Mutations in a minibinder against a UPF0149 family protein

The starting design is a 64-residue minibinder that rests its third and fourth helices, and the loop between them, against a largely helical surface of a UPF0149 family protein from Gammaproteobacteria. All structures and binding changes described here are computational predictions, not observations.

Target: MSAIDDERLPEYFDLQAALRRCGVAQGPAEVQGFALGLQCGQVSEPRRVWREELYSDLDPADVLAEECRRALDRVFDAAFQDTSDTPFELTLLLPRDIEVNSVRLGALRDWCQGFLYGFGLGGERLRHGLSAQTQELLHDITEFTRVDTENVDNSEQDQASLIEVEEYLREAVLLIRDDTQLERGGDEPK

Starting design: RSIFEEIDDAEDYEELVEVVEDEIDNTDDEELRERLEAALFHGQYYPFNPELFRRLIKHALEQQ

Binder helix 3 runs from target G123 and R127 toward L138 and H139. The loop meets target L116, T142 and R146, while helix 4 covers target Y117 and L121 and forms a salt bridge with E53. Every mutation is in the binder and is made in the parent, the best design so far.

(1) Y45→I. In helix 3, Y45 lies against target L138 and H139, and its backbone hydrogen-bonds to T142. Modelled in complex, the mutant is seemingly a stronger binder, and it becomes the parent. I45 keeps only the L138 contact, suggesting that nonpolar packing there matters more than the hydrogen bond.

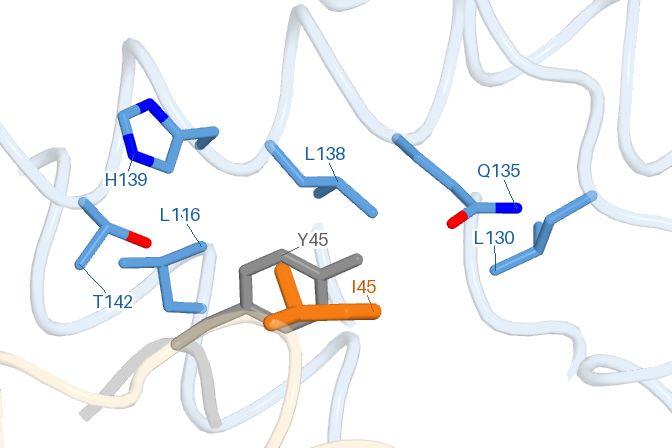
Y45→I near target L138, H139 and T142, with the old side chain gray, the new one orange and target residues blue. In every panel, a dashed line is a polar contact in that particular model; the text counts only contacts that most of the models share.

(2) H42→F/I45→Y. In helix 3, H42 touches target F119 and G120, and I45 touches L138. Following these mutations, the design is predicted to bind more strongly and is carried forward. Y45 regains its contacts, and F42 additionally reaches target G123, L126, R127 and L130. Only F42 now differs from the start, so it accounts for the net gain, probably by filling a mostly hydrophobic hollow.

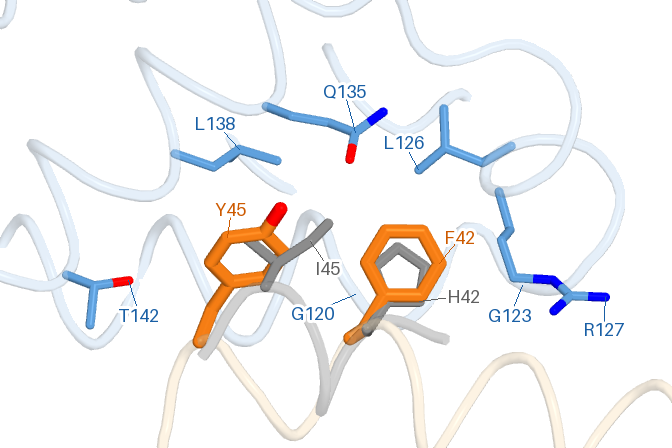
H42→F/I45→Y beside target G123, L126, R127 and L138.

(3) F42→L/L52→F. F42 occupies the hollow between target F119 and L130, while L52 in helix 4 meets Q113 and Y117. The mutant falls far below the parent in predicted binding. It cannot be placed reliably on the target, so no contacts explain the loss.

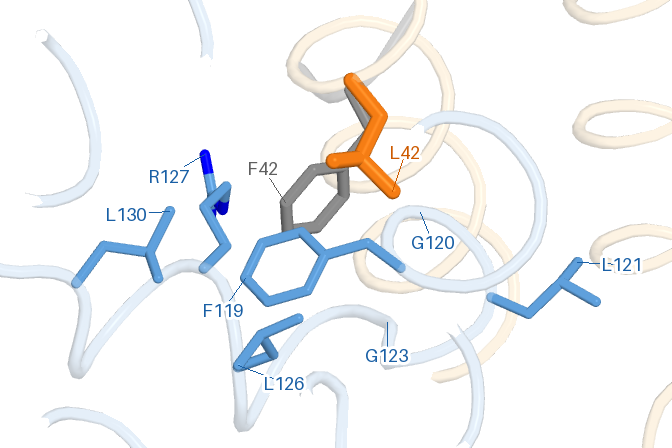
F42→L, laid onto the parent's pose, near target F119, L126 and L130.

(4) Y46→W. Loop residue Y46 rests on target L116 and Y117 and hydrogen-bonds to their backbone. When tryptophan is introduced, computed binding declines sharply. W46 touches both residues without the hydrogen bonds, and its larger ring may fit poorly so near the target helix.

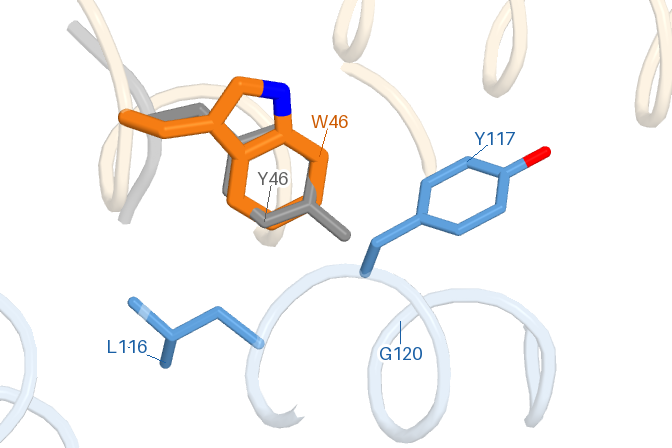
Y46→W beside target L116, Y117 and G120.

(5) H59→F. In helix 4, H59 touches target L121 alone. The mutation improves predicted binding and is retained. F59 spans target V49 and L121, aliphatic side chains that likely suit a nonpolar ring better than a polar imidazole.

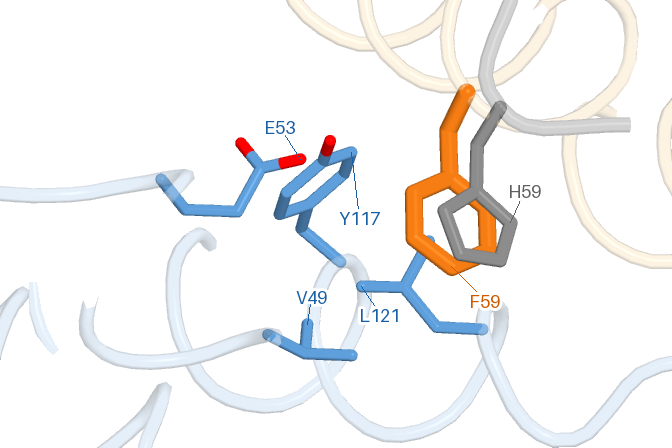
H59→F near target V49, Y117 and L121.

(6) F41→L/R55→A. F41 in helix 3 leans on target R127 and L130, while R55 in helix 4 pairs with E53 and lies against Y117. The modelled mutant appears to be a much weaker binder. The L130 contact and E53 salt bridge disappear, although binder E37 gains a bridge to target R127 and binder L56 meets target L121. Either loss could be responsible.

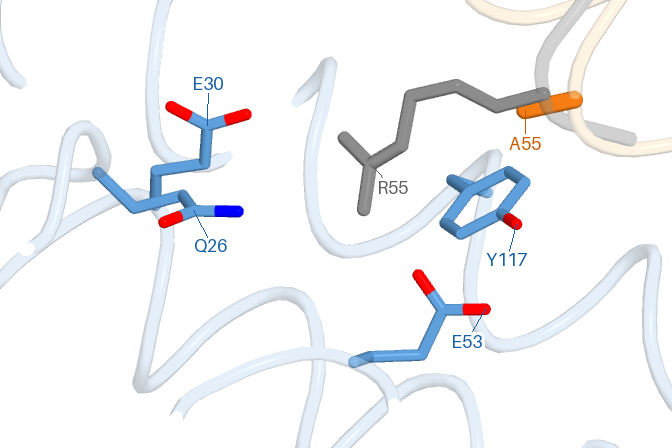
R55→A near target E30, E53 and Y117.

(7) Y46→L/F48→Y. In the parent's loop, Y46 touches target L116 and Y117, and F48 touches R146. With both mutations, the design is expected to bind far more strongly, and it becomes the parent. L46 keeps the L116 contact, Y48 and neighbouring P47 reach target T142, and binder L56 settles against target G120 and L121. The loop may seat better as a whole, but neither mutation can be credited alone.

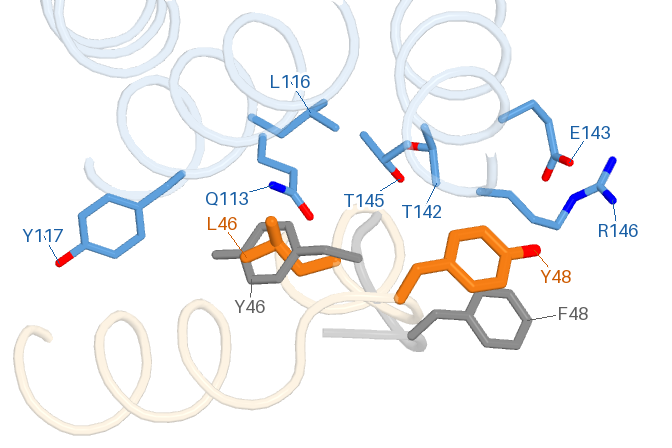
Y46→L/F48→Y beside target L116, Y117, T142 and R146.

(8) A38→H/N49→Y. A38 in helix 3 sits against target G123 and E124, and loop residue N49 hydrogen-bonds to target Q113. The mutant is predicted to underperform the parent. Y49 keeps that bond, H38 bonds to the backbone of target G120 and G122, and binder E34 and E37 pair with target R127. However, binder F42 loses target G123, so histidine may crowd a close approach between helices. A cost from Y49 is also possible.

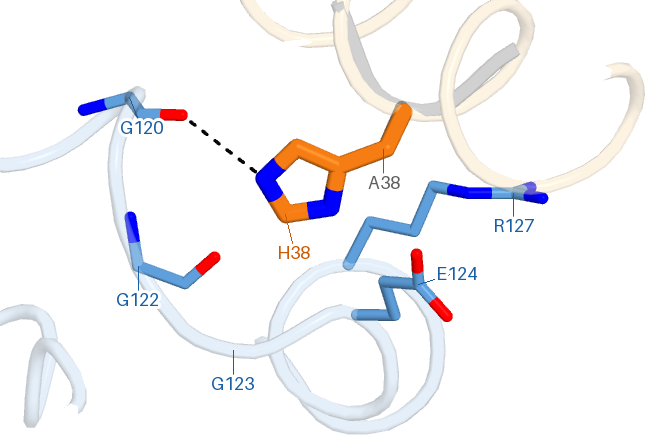
A38→H near target G120, G122, G123 and E124.

(9) L52→F. L52 contacts target Q113 and Y117. When phenylalanine is introduced on its own, predicted binding holds about steady, and the parent stays. F52 and binder R55 both gain target E30, while binder N49 loses its hydrogen bond to target Q113, perhaps an even exchange. This tolerance implicates F42→L in mutant 3, although that had a different parent.

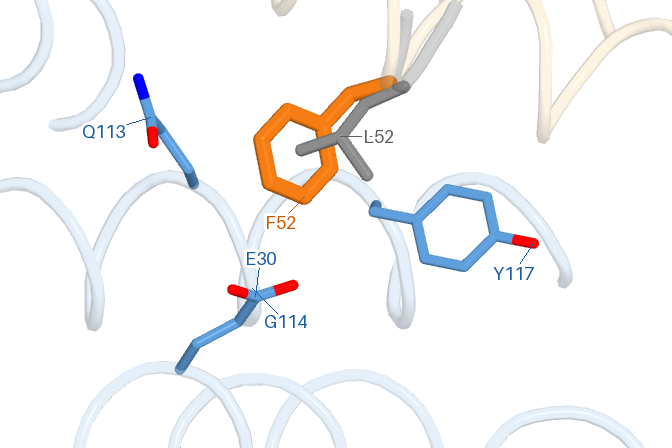
L52→F beside target E30, Q113 and Y117.

(10) L52→K. The same leucine, against target Q113 and Y117, is exchanged for a charged residue. The mutation hardly moves computed binding and is not retained. K52 keeps the Y117 contact and forms a salt bridge with target E30, which may offset lost packing against Q113.

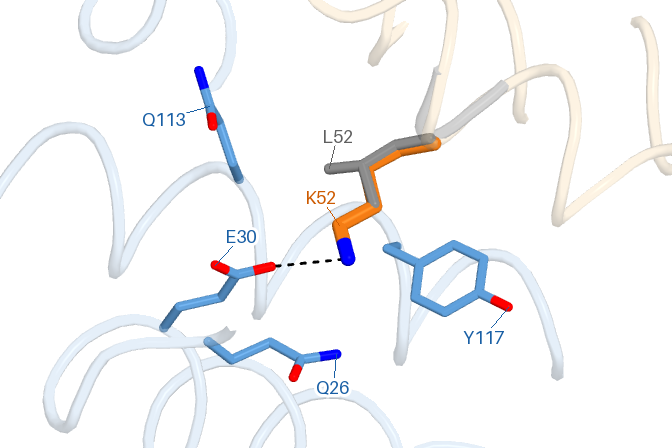
L52→K near target Q26, E30 and Y117.

(11) E37→D/F41→R. In helix 3, E37 lies near the similarly charged target E124, and F41 touches target R127 and L130. In the modelled complex, this mutant seems a far weaker binder. The pose changes, with R41 against target Q157 and D37 lacking a stable partner. Repulsion between R41 and target R127 is a plausible cause, though the mutations are not separated.

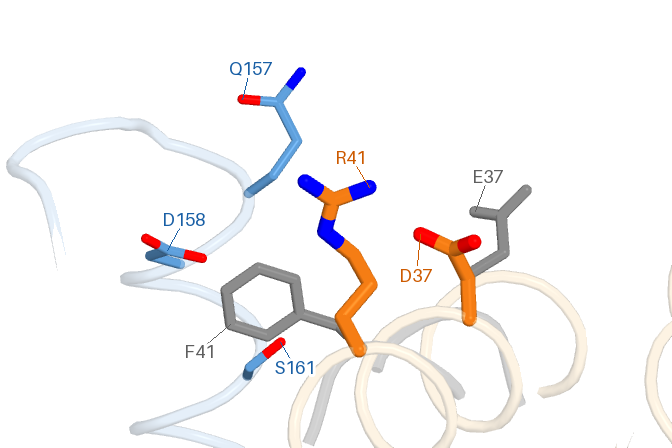
E37→D/F41→R, with the parent laid onto the new pose, near target Q157, D158 and S161.

(12) F59→M. F59 spans target V49 and L121. Following the mutation, the design is predicted to bind about as strongly as before, and F59 is kept. M59 touches only L121, suggesting that nonpolar cover of that leucine matters more than aromaticity or reaching V49.

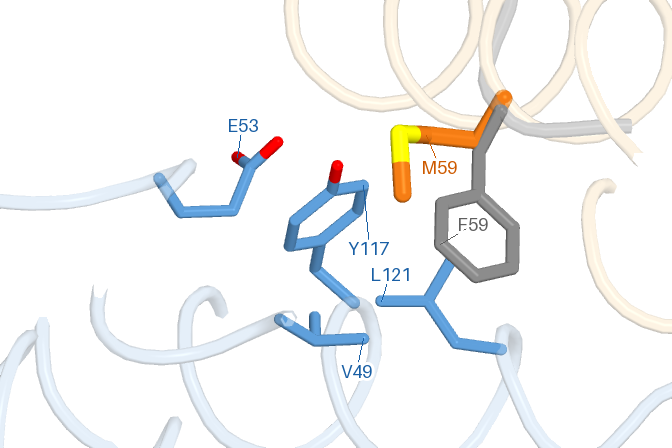
F59→M beside target V49, Y117 and L121.

(13) Y45→Q. Y45 contacts target L138 and H139 and, through its backbone, T142. The mutant trails the parent widely in predicted binding. Q45 touches target L116 and L138 but loses H139 and the hydrogen bond, and binder Y48 leaves T142. Isoleucine gives up the same two interactions in mutant 1, so a polar amide beside L138 is the likelier problem.

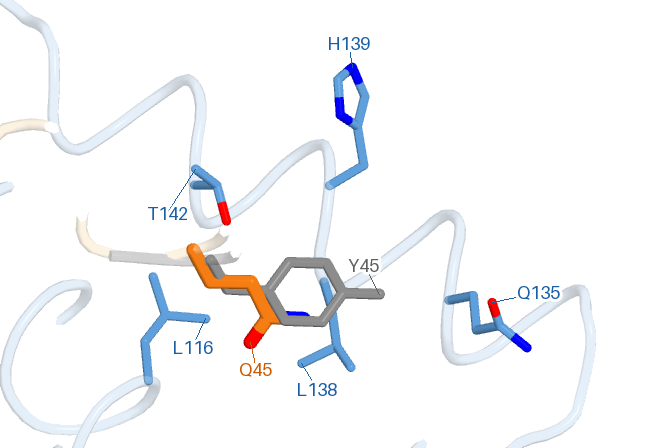
Y45→Q near target L116, L138, H139 and T142.

(14) F42→W/Y45→H. F42 sits among target F119, L126 and L130, and Y45 against L138 and H139. When this pair enters the parent, computed binding drops steeply. No dependable binding geometry emerges, so excess bulk at 42 and added polarity at 45 remain conjectures.

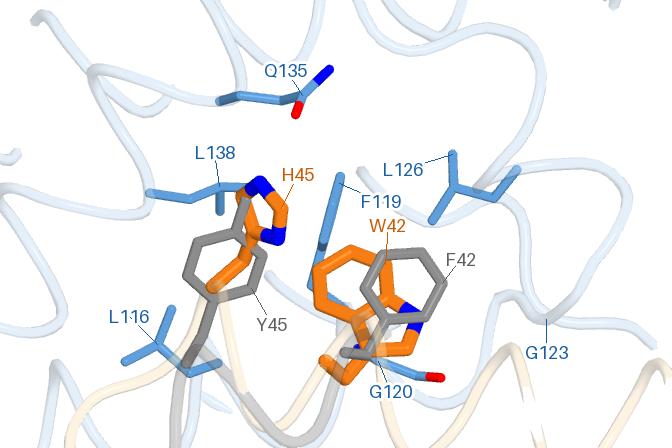
F42→W/Y45→H, laid onto the parent's pose, near target F119, L126 and L138.

(15) F41→L/Y45→E. F41 covers target R127 and L130, and Y45 covers L138 and H139. Together the mutations severely impair predicted binding. The binder's placement is too uncertain to assign contacts. A charge beside L138 could be costly, as could F41→L, which mutant 6 shares.

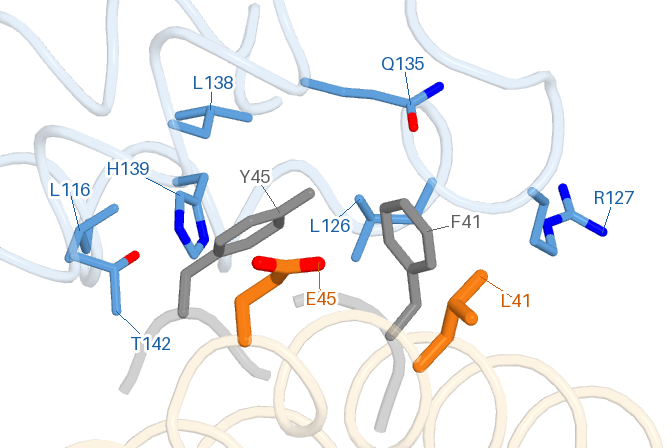
F41→L/Y45→E near target R127, L138 and H139.

(16) A38→G/F42→E. A38 meets target G123 and E124, beside the hollow that binder F42 fills. As modelled, the mutant is seemingly a weaker binder. G38 only grazes the target, and E42 keeps target F119, G120 and G123 but loses L126, R127 and L130. Lost nonpolar packing probably outweighs the new contacts of binder E37 and Y48 with target R127 and E143, respectively.

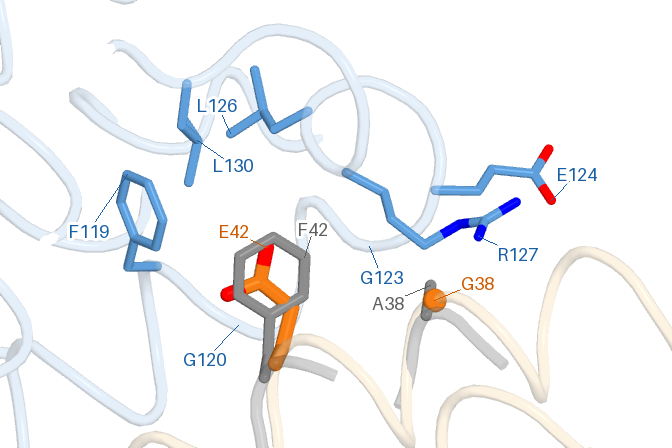
A38→G/F42→E beside target F119, G123, E124 and L130.

The best design overall is mutant 7, which carries H42→F/Y46→L/F48→Y/H59→F and is predicted to bind far more strongly than the start.

Final design: RSIFEEIDDAEDYEELVEVVEDEIDNTDDEELRERLEAALFFGQYLPYNPELFRRLIKFALEQQ

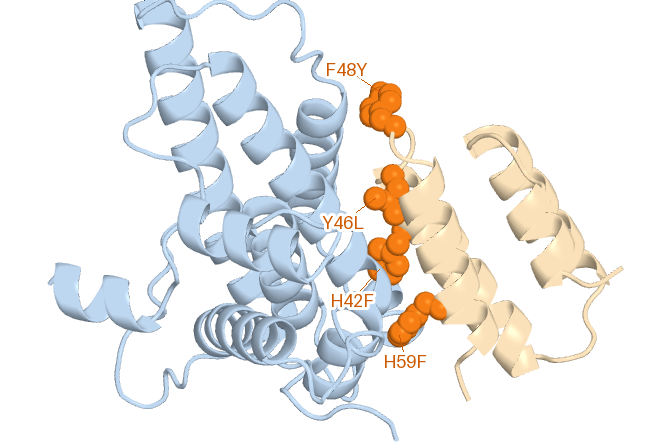
The final complex, with the target pale blue, the binder pale orange and side chains that differ from the start as orange spheres.

For this target, the predictions favor nonpolar contact along both binder helices and the loop. In helix 3, they favor phenylalanine at 42 among target F119, L126 and L130, and tyrosine or isoleucine at 45 against target L138. Binder F41 and the small A38 also appear worth keeping, though they are changed only in double mutants. In the loop, L46 and Y48 are favored as a pair, facing target L116, T142 and R146. In helix 4, phenylalanine or methionine at 59 suits target L121, R55 probably helps by pairing with target E53, and position 52 accepts leucine, phenylalanine or lysine. The predictions disfavor tryptophan at 46, glutamine at 45 and every tested combination that replaces F41 or F42, and added salt bridges do not appear to make up for disturbed packing.